Engineer: The target is a TrmB N-terminal domain-containing transcription regulator from unclassified Candidatus Bathyarchaeota, possibly a single domain of it: MLYVKRGSGFCMPLSKFEALVLMALAREGPLTITGIRRHTGISPSAVYTAVRGLRVKGLVVEEQEKEFPFRRFITATEKGLKVAGLLRDVEKLLQGG

The starting binder is a nanobody: QVQLQESGGGSVQAGGSLRLSCVASGSNIYLYRMDWYRQAPGKQRELVAGILGRTLTKYGDFVKGRFTISRDNAKNTVYLQMDSLKPEDTAVYYCAAVKNRFNKENPDYWGHGTQVTVSS

Structure prediction before any mutation:
């Protein structure tokens, strides 16, 4: 279900923080939550919320190491990598255009 | 699914350097842990190095410090920079891809290998 803001019939496909997190994962590979904070500079609560939104959209998954210390990594899916690529293309067009 | 092709092998004097390349096709290497293995005559294959993402690396105990694994996402290619080579590094080097990238299971896909020969 789409949320409609005043004066618009569209919802943005990703929030600002969702885009920042996804782009970091596409660039760096799998990251822990701490790694995401380090690479994006956004608050822990903002990272958690963004990761949840990306997961609902099928753009990331959480994977856990099978051996100690059982770290949990957030990983871009194939769909997530494609979306990140499209976002990078948009940024390039806006900068170089 | 993924096909792997190694290159960059050859003959070098002890103390020398080589850079191996592994070009992947059929899938994005981001989705895999990428490993280098080697096999000397009469010996079992052994892990040399593995990489997941840009910076999550591991090395066999005997090669740590002398070799560096890296990747180039634009070229879908993984590299092994081998420095301070010794005669005991003489082996066929294989690129490999691991489907369950957080599991220590054996690789699912293998390249054909490239020969490295280090003479004294």
């Amino acid at each position: 279900m789409l949320y409609v803001k005043r004066g618009s019939g569209f919802c943005m496909p990703l929030s600002k923080f969702e885009a920042l997190v996804l782009m970091a994962l596409a660039r760096e590979g799998p990251l822990t939550i701490t790694g995401i904070r380090r690479h994006t500079g956004i608050s822990p609560s903002a990272v958690y919320t963004a990761v949840r939104g990306l997961r609902v959209k099928g753009l990331v998954v959480e994977e856990q190491e099978k051996e100690f210390p059982f770290r949990r990594f957030i990983t871009a899916t194939e769909k997530g990598l494609k979306v990140a690529g499209l976002l990078r293309d948009v940024e390039k067009l806006l900068q170089g255009g | 699914q993924v096909q792997l092709q190694e290159s960059g092998g050859g003959s070098v004097q002890a103390g020398g350097s080589l850079r191996l390349s592994c070009v992947a096709s059929g899938s994005n290497i981001y989705l895999y842990r990428m490993d280098w293995y080697r096999q000397a005559p009469g010996k079992q294959r052994e892990l040399v190095a593995g990489i997941l993402g840009r910076t999550l690396t591991k090395y066999g105990d005997f090669v740590k410090g002398r070799f560096t694994i890296s990747r180039d996402n634009a070229k879908n290619t993984v590299y092994l920079q081998m420095d301070s080579l010794k005669p005991e590094d003489t082996a066929v080097y294989y690129c490999a891809a691991v489907k369950n990238r957080f599991n220590k299971e054996n690789p699912d896909y293998w390249g054909h290998g490239t020969q490295v020969t280090v003479s004294s």

What is the site like?

Analyst: On the target, Leu25, Ala26 and Leu81 offer nonpolar helical surface near a loop holding Gly29 and Pro30. Strands contribute Phe73, Thr75 and Ala76, and acidic groups come from Glu28, Glu63, Glu65, Glu67 and Glu78. Numbering is sequential along each chain, with no antibody scheme. All structures and binding effects here are computed, not measured.

Engineer: What happens with Y30N and L31I in the binder's CDR1, plus G53D in CDR2?

Analyst: That design is predicted to bind worse. In the parent, Tyr30 hydrogen-bonds to the backbone of target Leu25 and Ala76 and lies against Gly29, Pro30, Thr75 and Leu81. Binder Leu31 only grazes target Glu78 and Leu81, as Gly53 does Glu28, Gly29 and Pro30. The variant has no reliable placement. Losing the ring or putting an acid near target Glu28 could each hurt, but the mutations can't be separated.

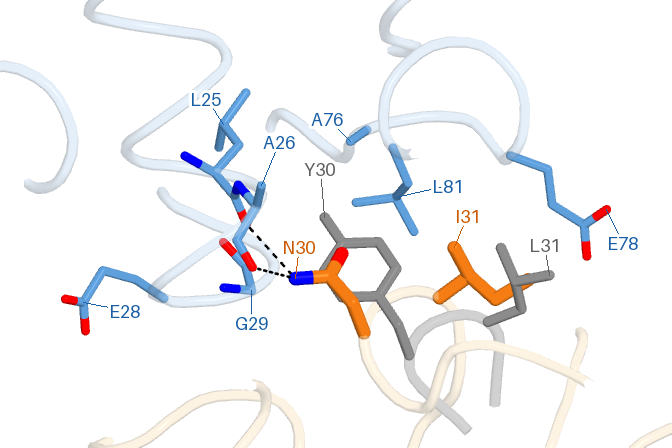
Y30N and L31I with target Leu25, Ala76, Glu78 and Leu81; old side chains are gray, new ones orange and target residues blue. Only one of the repeated predictions is pictured each time, with dashes for its possible hydrogen bonds; the description keeps to bonds found in a majority of the models.

Engineer: And F102D, in CDR3?

Analyst: It is predicted to be deleterious. The parent's Phe102 rests against target Pro30, Glu63, Glu65 and Phe73, while the aspartate design finds no dependable pose. A small acid probably covers little of that surface and repels the glutamates.

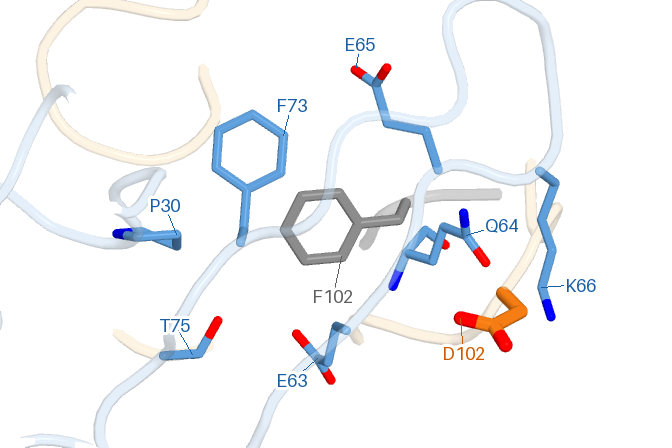
F102D overlaid on the parent's pose, with target Pro30, Glu63, Glu65 and Phe73.

Engineer: What about F102L?

Analyst: Predicted affinity is lower, and the binder's placement is again uncertain. Leucine keeps the hydrophobicity, so the broad, flat ring of phenylalanine seems to matter against target Pro30 and Phe73.

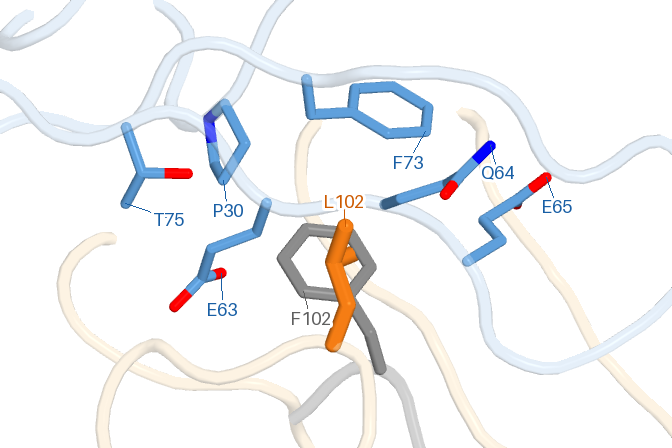
F102L with target Pro30, Glu63, Glu65 and Phe73.

Engineer: How does K104L, further along CDR3, fare?

Analyst: It is predicted to be neutral, and the parent stays. Binder Lys104 both touches target Glu67 and forms a salt bridge with it. Leucine keeps the touch without the charge, suggesting that the bridge adds little.

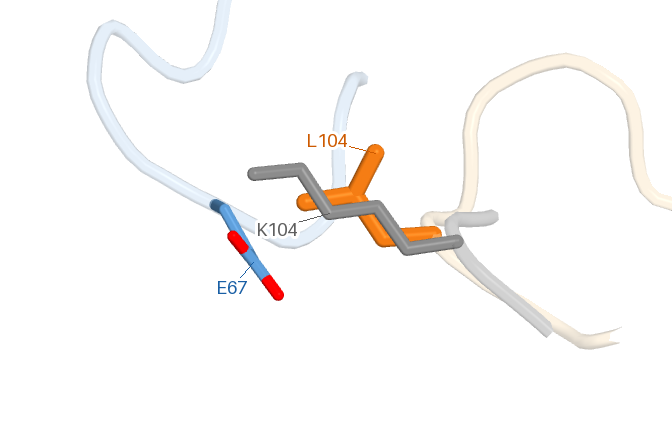
K104L with target Glu67.

Engineer: Suppose Y30W and L31R in CDR1 are combined with L56I in CDR2.

Analyst: That design is a poorer predicted binder. The mutations alter the binder's hydrogen-bonding Tyr30, its neighbour Leu31, and Leu56, which leans on target Phe73. No clear pose emerges to show which is responsible.

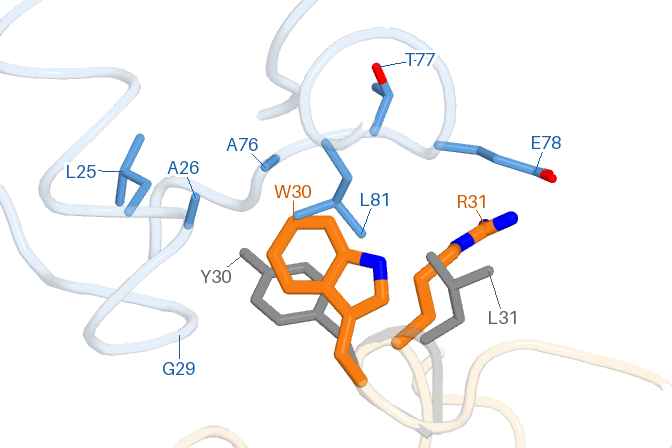
Y30W and L31R overlaid on the parent's pose, with target Leu25, Ala76, Glu78 and Leu81.

Engineer: And Y30W alone?

Analyst: It is predicted to be tolerated, with no gain, so tyrosine stays. Tryptophan gives up the hydrogen bonds to target Leu25 and Ala76 and settles against Glu28, Gly29 and Leu81. Its larger ring may compensate. This suggests the previous design's loss involves L31R, L56I or the combination.

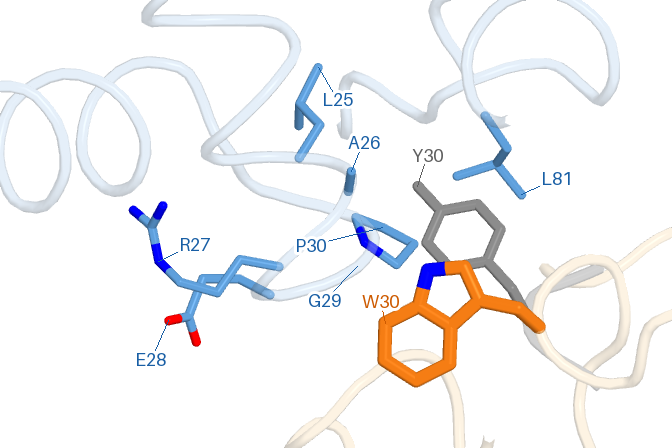
Y30W with target Leu25, Glu28, Gly29 and Leu81.

Engineer: What does Y30E do?

Analyst: The design is predicted to bind worse, and its position on the target is unresolved. Glutamate lacks the ring and would bring a charge against target Leu25 and Leu81, which is probably costly on such nonpolar surface.

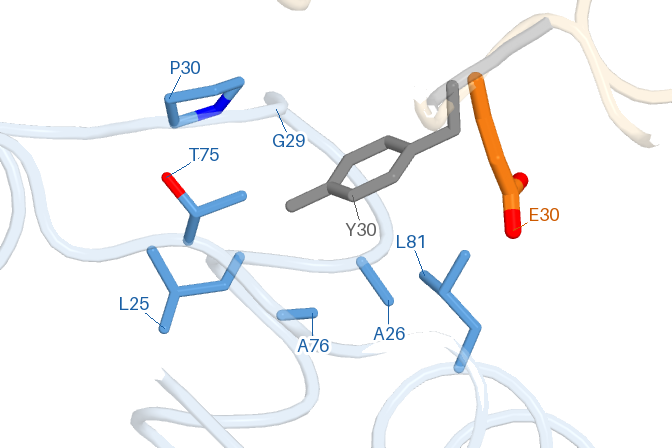
Y30E overlaid on the parent's pose, with target Leu25, Gly29, Ala76 and Leu81.

Engineer: How about E105G in CDR3?

Analyst: It is predicted to be beneficial, and this design becomes the parent. Neither the binder's Glu105 nor the glycine holds a lasting contact with the target, so contacts don't explain the gain. Removing a negative charge near an acidic site, or loosening the loop, might help.

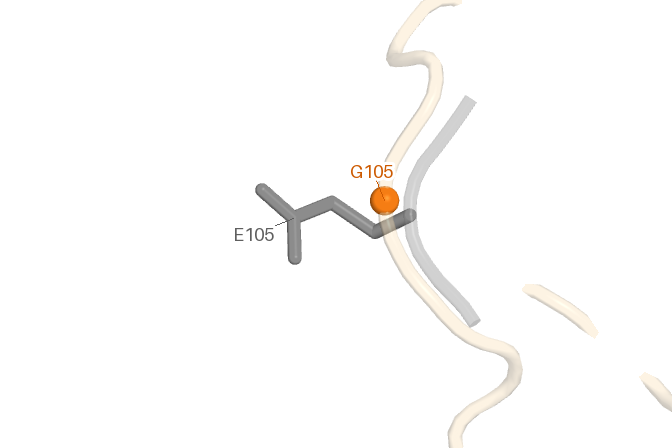
E105G, with no target residue near enough to be drawn.

Engineer: What comes of Y30L, L31R and F102Y together?

Analyst: Predicted affinity is much lower. In this parent, Tyr30 keeps its backbone hydrogen bonds, Leu31 lies against target Glu78, and Phe102 covers target Pro30 and Phe73. The variant disturbs all these positions and has no trustworthy pose, so the blame can't be assigned.

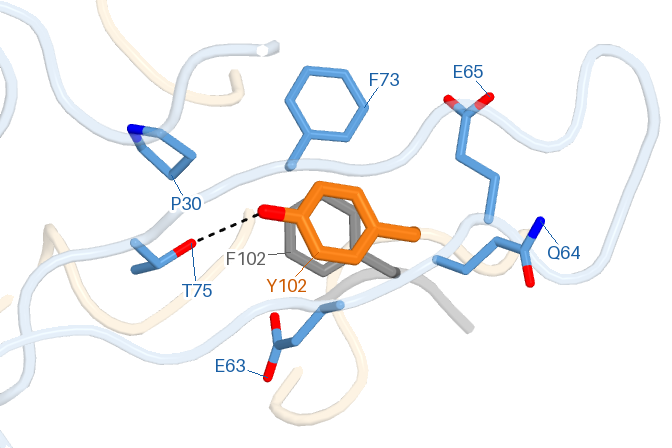
F102Y with target Pro30, Glu63, Glu65 and Phe73.

Engineer: And F102K?

Analyst: It is predicted to be severely damaging, and no convincing complex forms. Lysine could in principle pair with target Glu63 or Glu65, but that apparently can't replace a ring against Pro30 and Phe73. An acid, a base and an aliphatic residue all fall short of phenylalanine here.

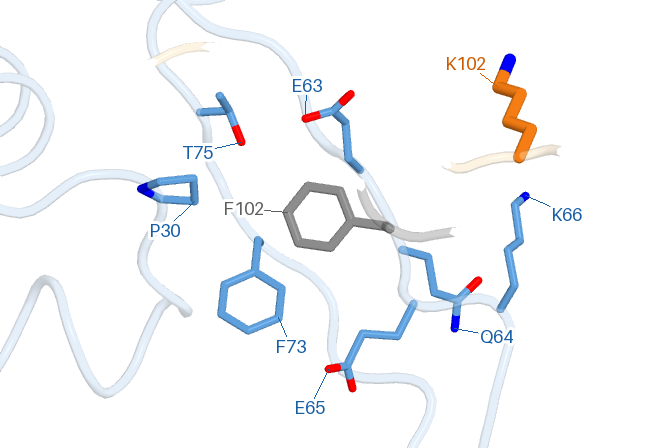
F102K overlaid on the parent's pose, with target Pro30, Glu63, Glu65 and Phe73.

Engineer: What is the effect of Y30H?

Analyst: This is a poorer predicted binder, with an uncertain pose. Histidine is aromatic, but smaller and more polar than tyrosine or tryptophan. It may neither reach the target backbone as tyrosine does nor cover enough surface around target Gly29 and Leu81.

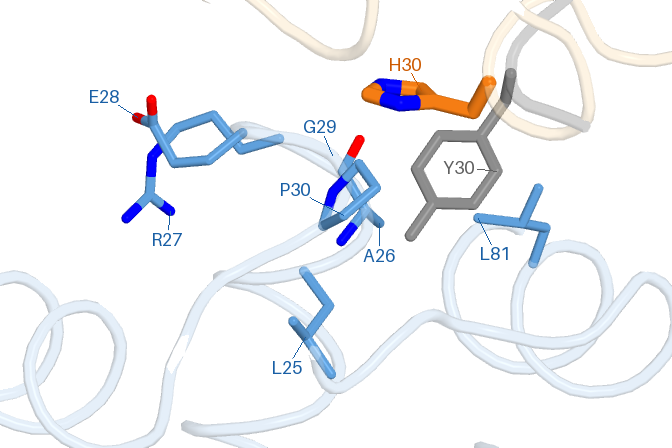
Y30H with target Leu25, Gly29, Pro30 and Leu81.

Engineer: What about R101I in CDR3?

Analyst: The mutation is predicted to be deleterious. The parent's Arg101 forms a salt bridge with target Glu63 and touches Thr75. Isoleucine is short and uncharged, and the design can't be placed reliably, which suggests this charge pair matters.

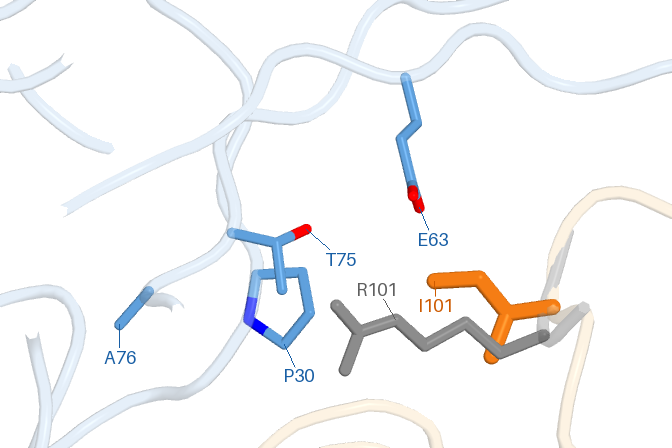
R101I with target Pro30, Glu63, Thr75 and Ala76.

Engineer: Take Y30W with L52V and G53R, the latter two in CDR2.

Analyst: That design is predicted to bind far worse. The parent's Leu52 rests on target Pro30, and Gly53 sits just off the same loop. Valine may fall short, or arginine may crowd the loop, but no settled pose shows either. Since Y30W alone is tolerated in the starting design, suspicion falls on the CDR2 mutations or the combination.

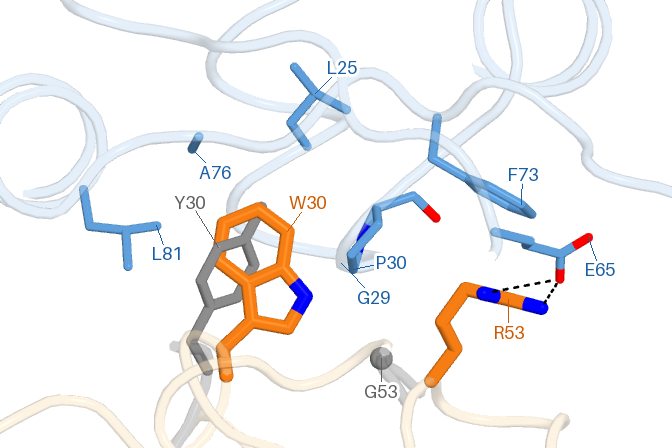
Y30W and G53R with target Leu25, Gly29, Pro30 and Leu81.

Engineer: How does K104P do?

Analyst: Predicted affinity is essentially unchanged, and lysine is kept. Like leucine, proline stays in contact with target Glu67 without the salt bridge. The loop appears to accept even its constrained backbone.

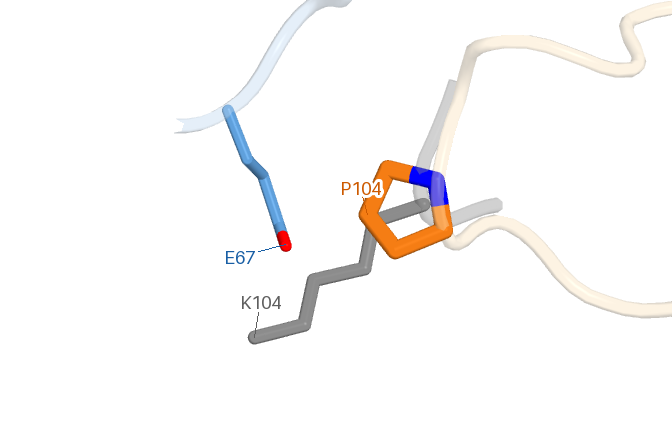
K104P with target Glu67.

Engineer: And R101Y?

Analyst: It is predicted to be strongly deleterious, leaving the binder without a well-defined pose. Tyrosine has size and a hydroxyl but can't form arginine's salt bridge with target Glu63. As with isoleucine, the missing positive charge is a likely cause, and the rigid ring may also fit poorly by target Thr75.

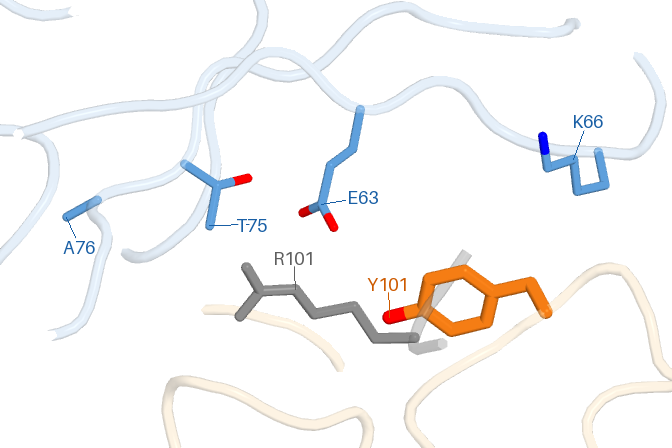
R101Y overlaid on the parent's pose, with target Glu63, Lys66 and Thr75.

Engineer: What happens with K104E?

Analyst: The design is predicted to bind worse, and its placement becomes doubtful. An acid now replaces the salt-bridge partner of target Glu67. Since uncharged residues are tolerated here, repulsion is a likelier explanation than loss of the bridge.

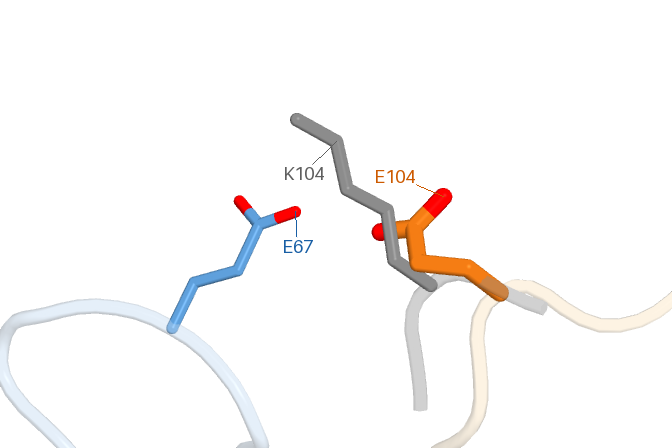
K104E with target Glu67.

Engineer: What about L52I in CDR2?

Analyst: This is a better predicted binder and becomes the parent. Isoleucine rests on target Pro30 just as leucine does, and the contact changes appear elsewhere. Binder Tyr30 gains contact with target Ala26 and loses it with Thr75, which now hydrogen-bonds to binder Arg101. The different branching may subtly reseat the nanobody.

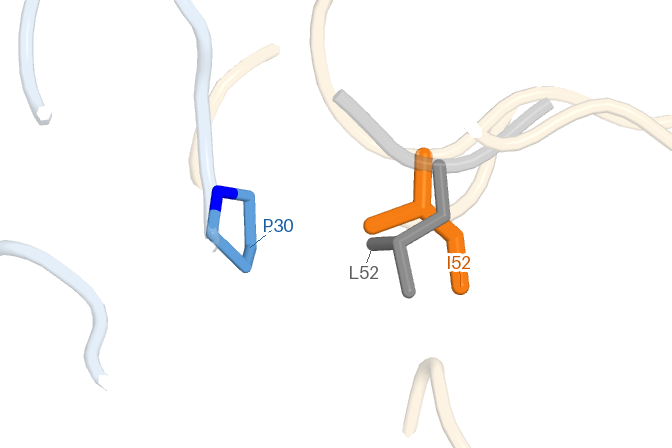
L52I with target Pro30.

Engineer: And L31N in CDR1?

Analyst: Predicted affinity is lower. The parent's Leu31 lies against target Glu78 and Leu81, whereas asparagine makes no persistent contact. Binder Tyr30 also loses its side-chain packing with target Leu25 and Ala26. Nonpolar bulk at position 31 seems both to meet the target and to support its neighbour.

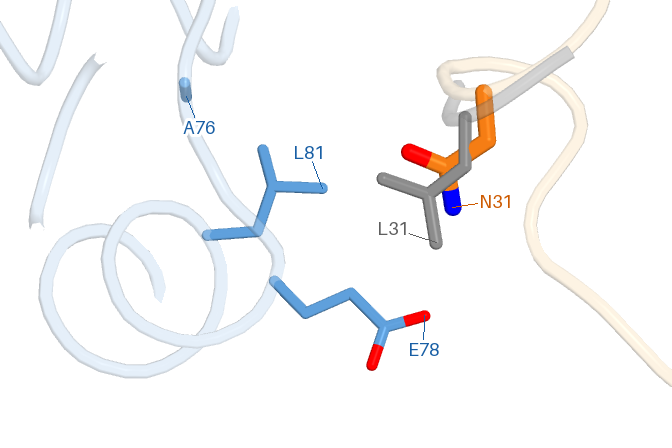
L31N with target Ala76, Glu78 and Leu81.

Engineer: What about L31F in CDR1, T55R in CDR2 and N103G in CDR3 together?

Analyst: The combination is predicted to be highly advantageous and is carried forward. Binder Phe31 keeps leucine's contacts with target Glu78 and Leu81 and extends to Thr77. Where binder Thr55 has no stable contact, arginine forms a salt bridge with target Glu28. Binder Asn103 lies against target Lys66, which glycine only brushes. Wider packing, the new charge pair and a more flexible loop could each contribute, but none is isolated.

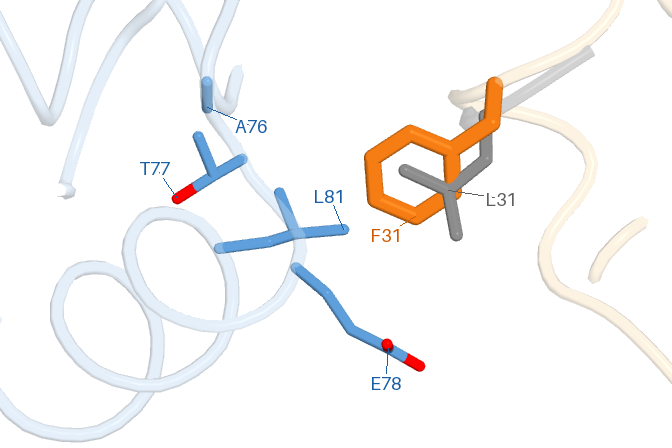
L31F with target Ala76, Thr77, Glu78 and Leu81.

Engineer: Which design is best overall?

Analyst: That one, which carries L31F, L52I, T55R, N103G and E105G. It is predicted to bind far better than the start, with a confidently modelled interface. Its sequence is: QVQLQESGGGSVQAGGSLRLSCVASGSNIYFYRMDWYRQAPGKQRELVAGIIGRRLTKYGDFVKGRFTISRDNAKNTVYLQMDSLKPEDTAVYYCAAVKNRFGKGNPDYWGHGTQVTVSS

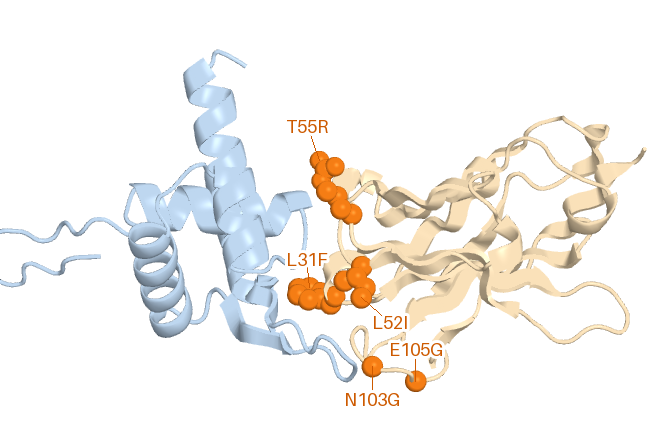
The final complex, with the target pale blue, the binder pale orange and side chains that differ from the start as orange spheres.

Engineer: So what does this target want from a binder?

Analyst: The predictions favor large aromatic residues on its nonpolar patches. Binder position 30 suits tyrosine, which hydrogen-bonds to the backbone of target Leu25 and Ala76, though tryptophan is tolerated. Position 102 favors phenylalanine against target Pro30 and Phe73, and in the final design its backbone also hydrogen-bonds to that of target Lys66. Position 31 suits nonpolar bulk beside target Leu81, and position 52 prefers isoleucine to leucine over target Pro30.

Around these, the predictions favor positive charge facing the target's acids, most clearly binder Arg101 with Glu63. In the final design, binder Arg54 and Arg55 both pair with target Glu28, Arg54 adds a backbone hydrogen bond to it, and Leu56 meets target Phe73, though none of these is varied alone. Binder position 104 accepts lysine, leucine or proline, and 105 does better as glycine than glutamate.

The changes to avoid, by these predictions, are acids at binder positions 30, 102 and 104, histidine at 30, asparagine at 31, and loss of Arg101 or the ring at 102, even for a positive charge. Both designs that replace binder Gly53 are poorer predicted binders, but they carry other mutations, so keeping it is only a precaution.